# Side-chain swaps in a minibinder for a Hippea cofactor biosynthesis protein

The target is the dinitrogenase iron-molybdenum cofactor biosynthesis protein from Hippea.

Target sequence: MKIMITAKGDKLESTIDERYGRGEYFIIYDTDSGEFEAIKNPFLNNQGGVGVSTAQFSVEKGINAIISGSYGPNALEILRSANLELYKAQQGTVKDNIELLKEGKLERF

Starting binder: QNELDEELKGFSKREREQVIILSRRGPILLVLMKQNGGDPNAPDVQSAIKHLEKRIKKVAKFKGASRFVKDAEDILKFVLSQNQ

Folding the sequences together gives this model.
């Protein structure tokens, strides 16, 4: 399955970025292959609607689960309507949070 | 959910991903309609319509996908009917 994590950098060792729609990077990790893609957030220069844009992006990328710290109400409504699994990120790295999710130790948002 | 999982068994892994995206795009379009006051011409709604149309065309090529396509087309027809 594909997991999207909001991060402050482009590596699995990067720190979590709490902000869903305004995170600096999106890390897309495939639990089947162990491979990942890092994408600089293309919506950072938008003046509004970044949460909605990010939610549509997540669905278009085939994301099944999201790890982030905060969601805007409109983004949250979209993500829940699409039955994406939303997880509450813990302080630490992207890698730490991926491992916690695999162990069933991340709290659902 | 278990019913969706059973229906997906007839598809390849790549096809399942596309069918799942299609099944998510309908509800998203309806939420965006609500968030935009029921205005099908709002930019976010128009973007969602285009995403849904793209997935319909792609998934319509898959053997056994007609129910998923029909469900998505019903949502699209409803939203477009509000554009009067």
């Amino acid at each position: 399955m594909k997991i999207m994590i909001t991060a402050k950098g482009d590596k699995l060792e990067s720190t979590i970025d709490e902000r869903y729609g305004r995170g600096e990077y999106f890390i897309i990790y495939d639990t089947d292959s162990g491979e990942f893609e890092a994408i600089k957030n293309p919506f950072l220069n938008n003046q509004g609607g970044v949460g909605v844009s990010t939610a549509q992006f997540s669905v278009e990328k085939g994301i099944n689960a999201i790890i982030s710290g905060s969601y805007g109400p409109n983004a949250l409504e979209i993500l829940r309507s699409a039955n994406l699994e939303l997880y509450k990120a813990q302080q630490g790295t992207v890698k730490d949070n991926i491992e916690l999710l695999k162990e069933g130790k991340l709290e659902r948002f | 959910q278990n019913e969706l999982d059973e229906e997906l068994k007839g598809f390849s892994k790549r096809e399942r991903e596309q069918v799942i995206i299609l099944s998510r795009r309908g509800p998203i379009l309806l939420v965006l309609m609500k968030q935009n006051g029921g205005d099908p011409n709002a930019p976010d709604v128009q973007s969602a319509i285009k995403h849904l149309e793209k997935r319909i065309k792609k998934v319509a090529k898959f053997k056994g996908a007609s129910r998923f396509v029909k469900d998505a087309e019903d949502i699209l027809k409803f939203v477009l009917s509000q554009n009067q």

All structures and binding effects described here are predicted by computation, and none has been measured in a laboratory.

## R to I at position 24

The predicted effect is neutral, so the starting design remains the incumbent. R24, in the binder's second helix, lies against target V59, A82 and L84 and hydrogen-bonds to the backbone of I63 and A82. Isoleucine cannot make those bonds. The binder adopts a different pose, with I24 meeting target Q56, V59, I78 and S81, which may compensate.

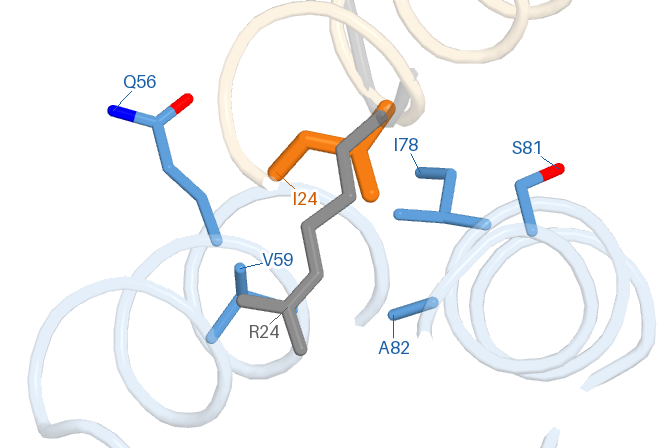
R to I at position 24 near target Q56, V59, I78, S81 and A82, with the old binder laid onto the new pose (old side chain gray, new orange, target blue). In every panel, a dashed line is a polar contact in that particular model; the text counts only contacts that most of the models share.

## E to Q at position 17, D to A at 44, K to N at 54

Together these swaps have a negative predicted effect. Binder E17 in helix 2 and K54 in helix 3 form salt bridges with target K2 and E60, respectively, while binder D44 only grazes target V52 and Q56. With all three charges removed, no reliable pose emerges. Lost charge pairing is a plausible cause, though no single swap can be blamed.

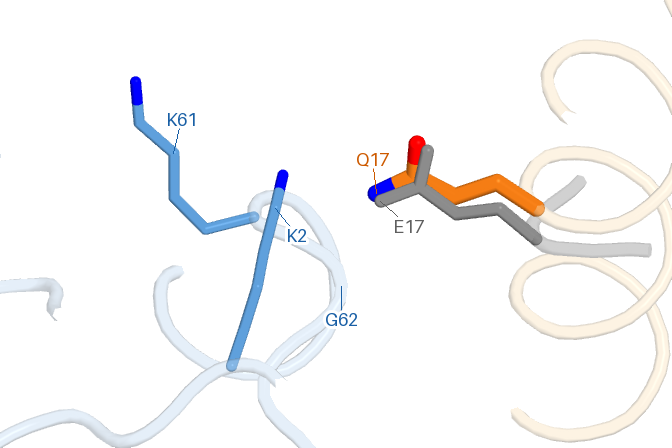
E to Q at position 17, with target K2, K61 and G62.

## I to V at position 28

Here the predicted effect is positive, and the design becomes the incumbent. Binder I28, in helix 2, touches target V59, I78 and A82, whereas the smaller valine keeps only I78. Binder L32 gains contact with target Q56, and binder R24 leaves target V59. Trimming a methyl group may let the helix settle more comfortably while keeping the site hydrophobic.

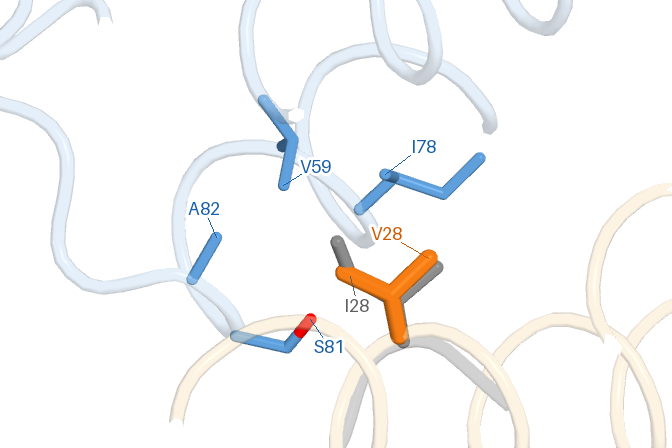
I to V at position 28, with target V59, I78, S81 and A82.

## P to A at position 27, H to N at 51, R to N at 55

The combination's predicted effect is negative. Binder A27 meets target S81 as the proline does. In helix 3, however, H51 rests against target E60 and R55 pairs with its charge, and neither asparagine holds a steady contact. Binder R25 also loses a hydrogen bond to target Q56, and binder L32 leaves target I78. Short, neutral side chains probably serve E60 poorly.

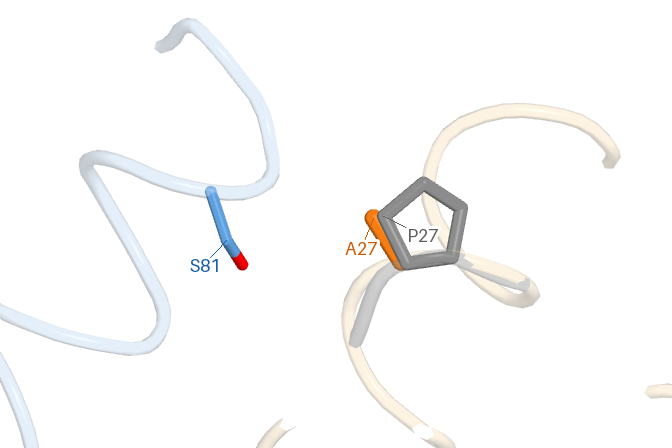
P to A at position 27, beside target S81.

## I to V at position 21, P to L at 27, Q to V at 35

A strongly negative predicted effect follows. In the incumbent's second helix, I21 covers target G62, P27 meets target S81, and Q35 hydrogen-bonds to target E77 and the backbone of N74. Valine shortens the reach at 21 and removes the polar group at 35, while leucine adds bulk at 27. The design has no dependable pose, so the cause stays open.

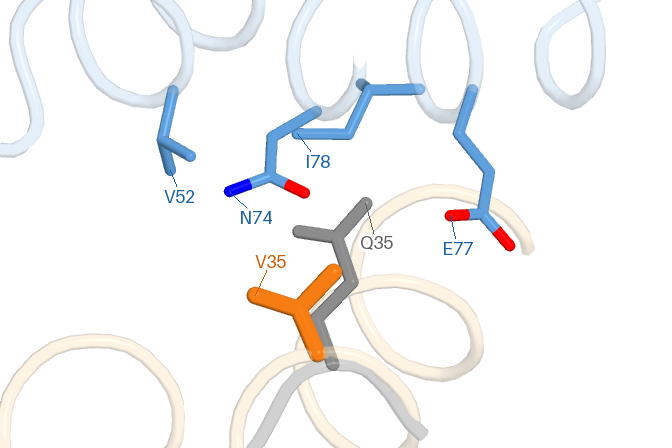
Q to V at position 35, with target V52, N74, E77 and I78.

## P to K at position 27, K to P at 34, A to F at 48

This design's predicted effect is also strongly negative, and its placement is uncertain. Proline at 34 removes the binder's salt bridge from there to target E77 and may distort helix 2. The other swaps put much larger side chains beside target S81 and Q56, the latter only brushed by binder A48. Any of these could contribute.

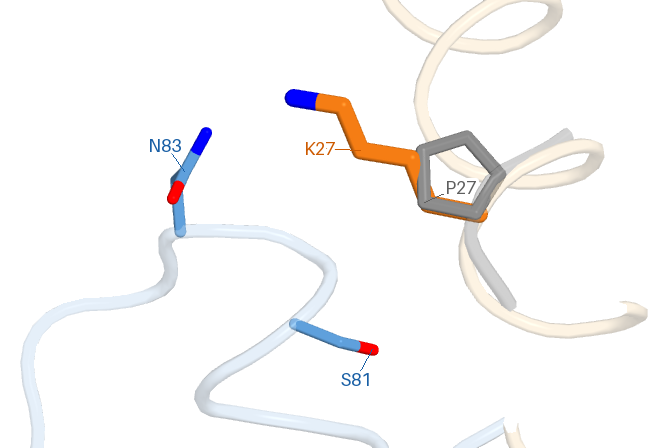
P to K at position 27, with target S81 and N83.

## I to K at position 21

This swap alone has a large negative predicted effect. Binder I21 lies over target G62, where the absence of a side chain lets a nonpolar group approach the backbone. Lysine yields no trustworthy pose, suggesting that a flexible, charged side chain is a poor cover for this spot.

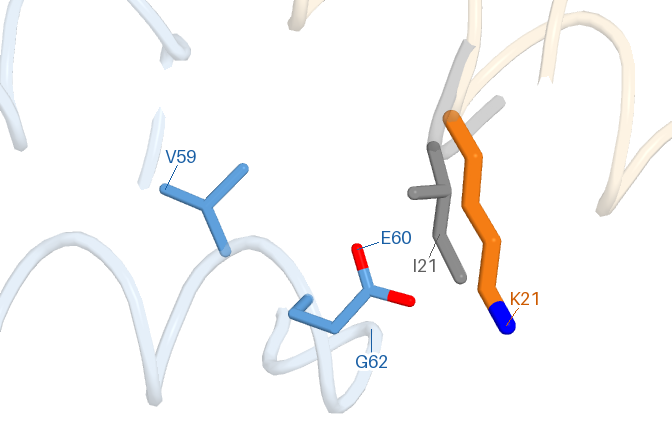
I to K at position 21, with target V59, E60 and G62.

## V to Y at position 31

For tyrosine, the predicted effect is sharply negative. Binder V31 sits against target E77 and I78, where helix 2 meets a target helix. The new design cannot be placed reliably, perhaps because a broad, rigid ring does not fit between them.

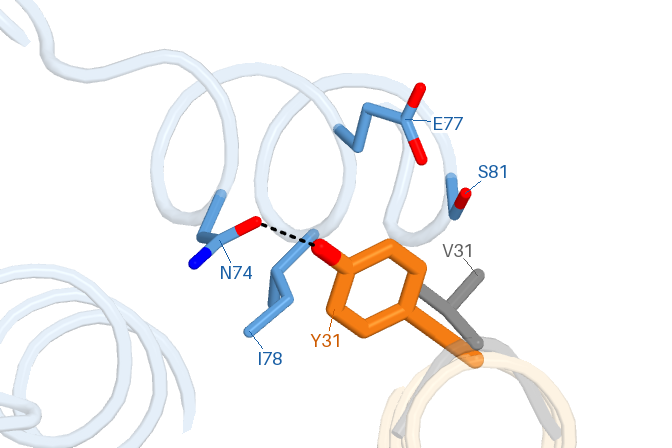
V to Y at position 31, with target N74, E77, I78 and S81.

## Q to K at position 35

The predicted effect is negative. Binder K35 forms a salt bridge with target E77 and hydrogen-bonds to N74, though no longer to its backbone as glutamine does. Meanwhile binder K34 loses its own bridge to E77, and binder V31 leaves target I78. The new charge pair seems merely to replace an existing one, at some cost in hydrophobic contact.

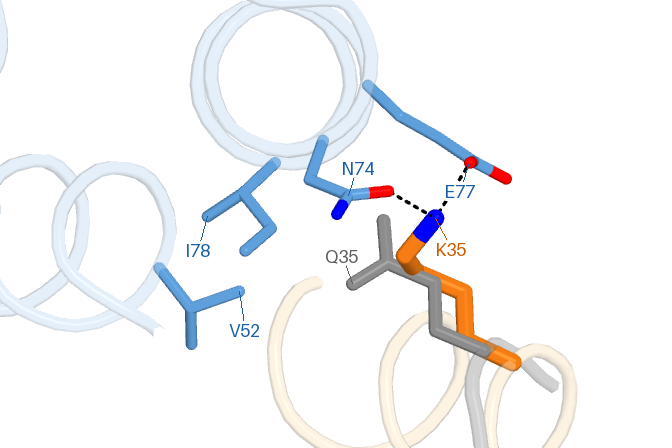
Q to K at position 35, with target V52, N74, E77 and I78.

## E to Q at position 17, R to H at 24

The pair has a strongly negative predicted effect and leaves the pose unresolved. Glutamine gives up binder E17's salt bridge with target K2. Histidine is probably too short to reproduce binder R24's bonds to the target backbone at I63 and A82. The two contributions cannot be separated.

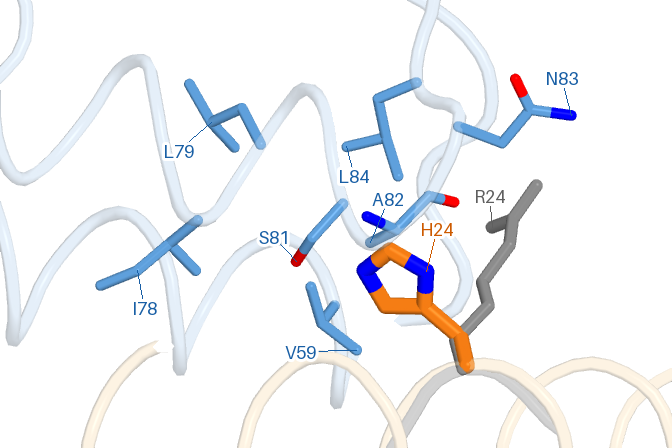
R to H at position 24, laid onto the incumbent's pose, with target V59, A82 and L84 among the residues drawn.

## Q to N at position 35, S to N at 47, A to W at 48

Again the predicted effect is strongly negative. Asparagine shortens the binder amide that reaches target N74 and E77. In helix 3, S47 and A48 only skim target Q56, and larger replacements may crowd it. No credible pose is available to test either explanation.

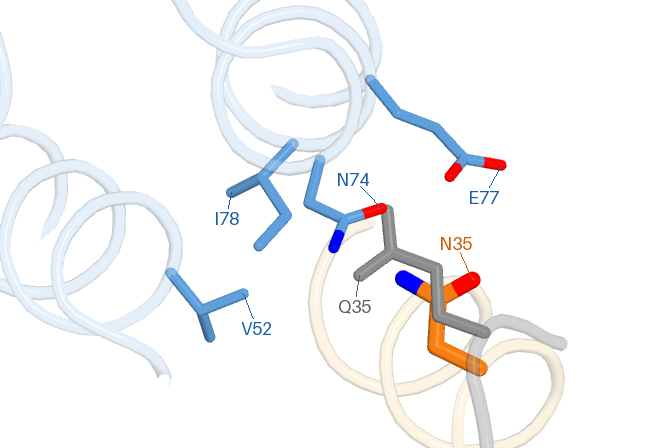
Q to N at position 35, with target V52, N74, E77 and I78.

## R to H at position 25, P to A at 27

The predicted effect is strongly positive, making this design the incumbent. Binder R25 hydrogen-bonds to target Q56 and forms a salt bridge with E60. H25 instead lies against target V59 and E60 and hydrogen-bonds to E60. Binder A27 only grazes target S81 and A82, but replacing proline may regularize helix 2.

Elsewhere, binder L32 and D44 reach target V52 and binder S47 hydrogen-bonds to target Q56, although binder E17 loses its bridge to target K2. The gain may reflect better seating of both helices, and neither swap can be credited alone.

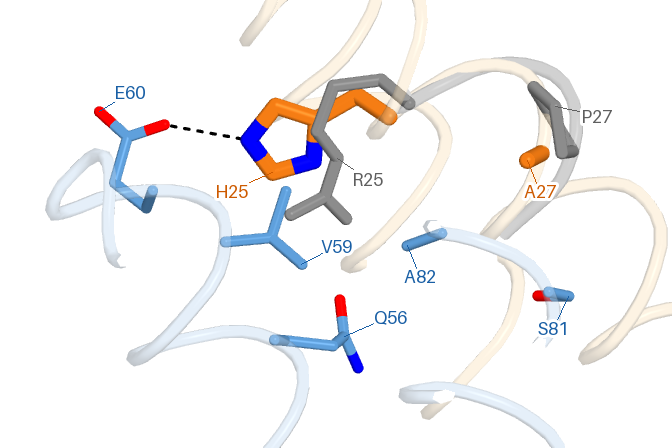
R to H at position 25 and P to A at 27, with target Q56, V59, E60, S81 and A82.

## R to H at position 24, L to N at 32, Q to K at 35

These swaps bring a large negative predicted effect, with no convincing pose. They alter binder R24's bonds to the target backbone, binder L32's contact with target V52, Q56 and I78, and binder Q35's bonds to target N74 and E77. Polar asparagine seems ill suited to L32's largely hydrophobic surroundings, but lysine at 35 was already unfavorable by itself.

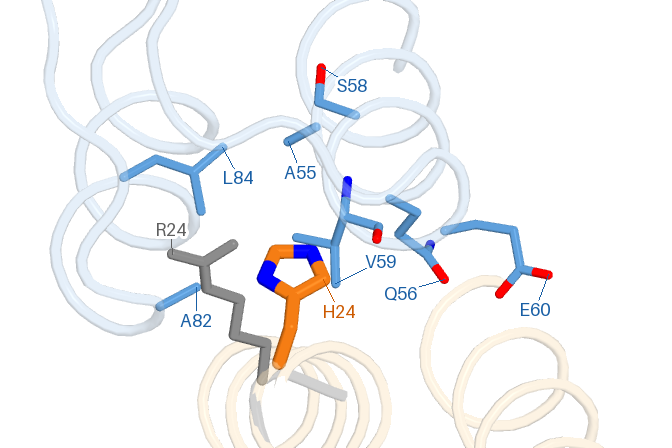
R to H at position 24, laid onto the incumbent's pose, with target V59, A82 and L84 among the residues drawn.

## K to E at position 34, D to N at 44

The predicted effect of this pair is negative. Binder K34's salt bridge with target E77 gives way to two neighboring negative charges, a likely penalty. Binder N44 retains contact with target V52 and adds a backbone hydrogen bond with Q56, but binder S47 and A48 lose their bonds to that residue.

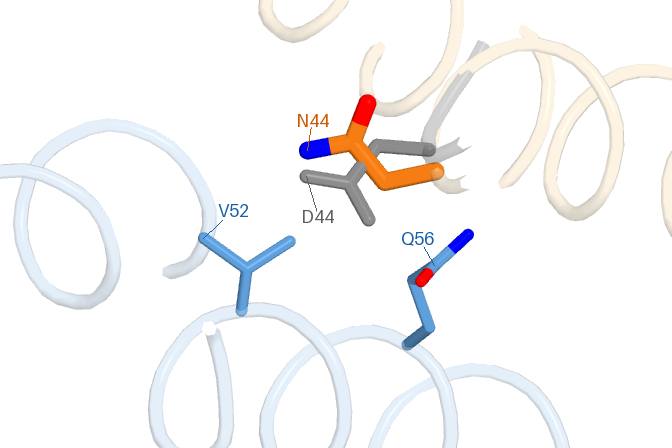
D to N at position 44, with target V52 and Q56.

## V to K at position 31, Q to M at 35, K to A at 50

Taken together, the swaps have a positive predicted effect, and the design replaces the incumbent. Binder K31 keeps valine's contacts with target E77 and I78 and extends to S81. Binder M35 gives up glutamine's hydrogen bonds and lies along target N74, E77 and I78. Position 50, in helix 3, makes no steady target contact before or after.

Binder V28 loses contact with target V59, binder L32 with target Q56, and binder K34 its bridge to target E77. Long, flexible side chains around target I78 may outweigh these losses, though no swap is isolated.

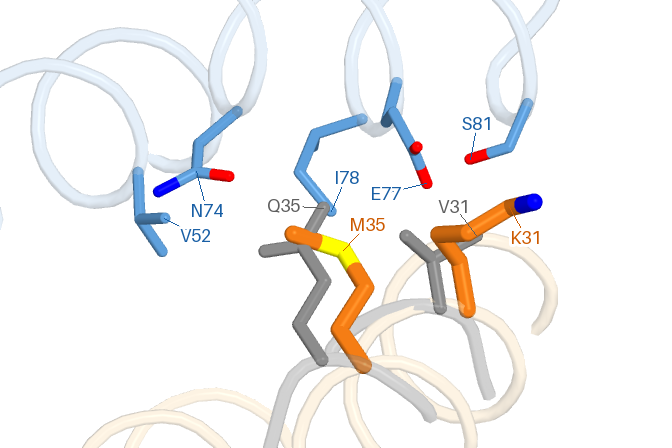
Q to M at position 35 and V to K at 31, with target V52, N74, E77, I78 and S81.

## R to M at position 24, H to Y at 51, R to H at 55

The predicted effect is heavily negative, and no pose is dependable. Methionine cannot supply binder R24's hydrogen bonds to the target backbone. Tyrosine enlarges binder H51's ring beside target Q56 and E60, and mostly neutral histidine is unlikely to sustain binder R55's salt bridge with E60. Which change matters most is unknown.

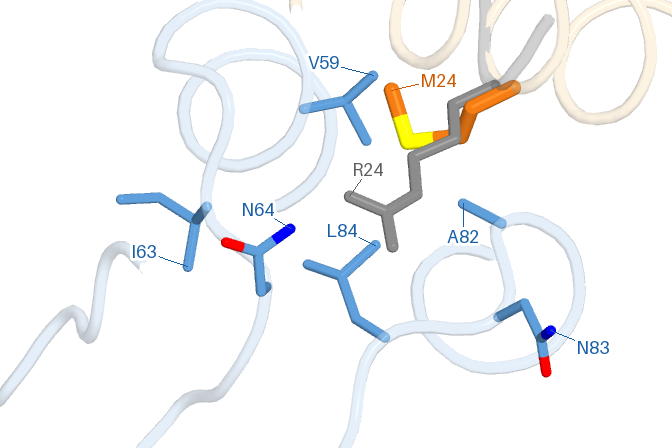
R to M at position 24, laid onto the incumbent's pose, with target I63, A82 and L84 among the residues drawn.

## What the predictions favor

The best design carries H25, A27, V28, K31, M35 and A50. Its modelled interface is confident, and its predicted binding is far better than the starting design's.

Final binder: QNELDEELKGFSKREREQVIILSRHGAVLLKLMKMNGGDPNAPDVQSAIAHLEKRIKKVAKFKGASRFVKDAEDILKFVLSQNQ

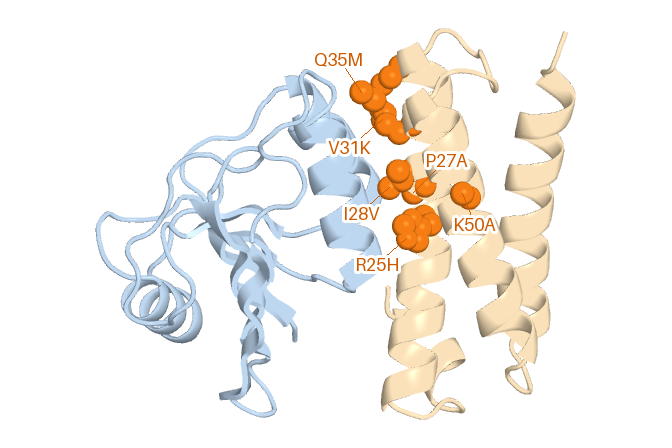
The final complex, with the target pale blue, the binder pale orange and side chains that differ from the start as orange spheres.

The predictions favor hydrophobic contact around target I78, supplied by a compact V28, by L32, and by the flexible chains of K31 and M35 in the binder's second helix. On that same helix, nonpolar I21 covers target G62, and K13 pairs with target D32. Binder R24 bonds to the target backbone at I63 and A82, although isoleucine performs comparably in another pose.

Target E60 appears to want hydrogen-bonding and positively charged partners, with binder H25 and H51 alongside it and K54 and R55 forming salt bridges. Small binder residues at 27, 47 and 48 accompany the best result, with S47 bonding to target Q56.

The clearest things to avoid in the binder are lysine at 21, tyrosine at 31 and lysine at 35, each unfavorable by itself. Combined swaps also caution against proline or an acid at 34, a polar residue at 32, histidine or methionine at 24, large rings at 48, and removing the positive charges around target E60.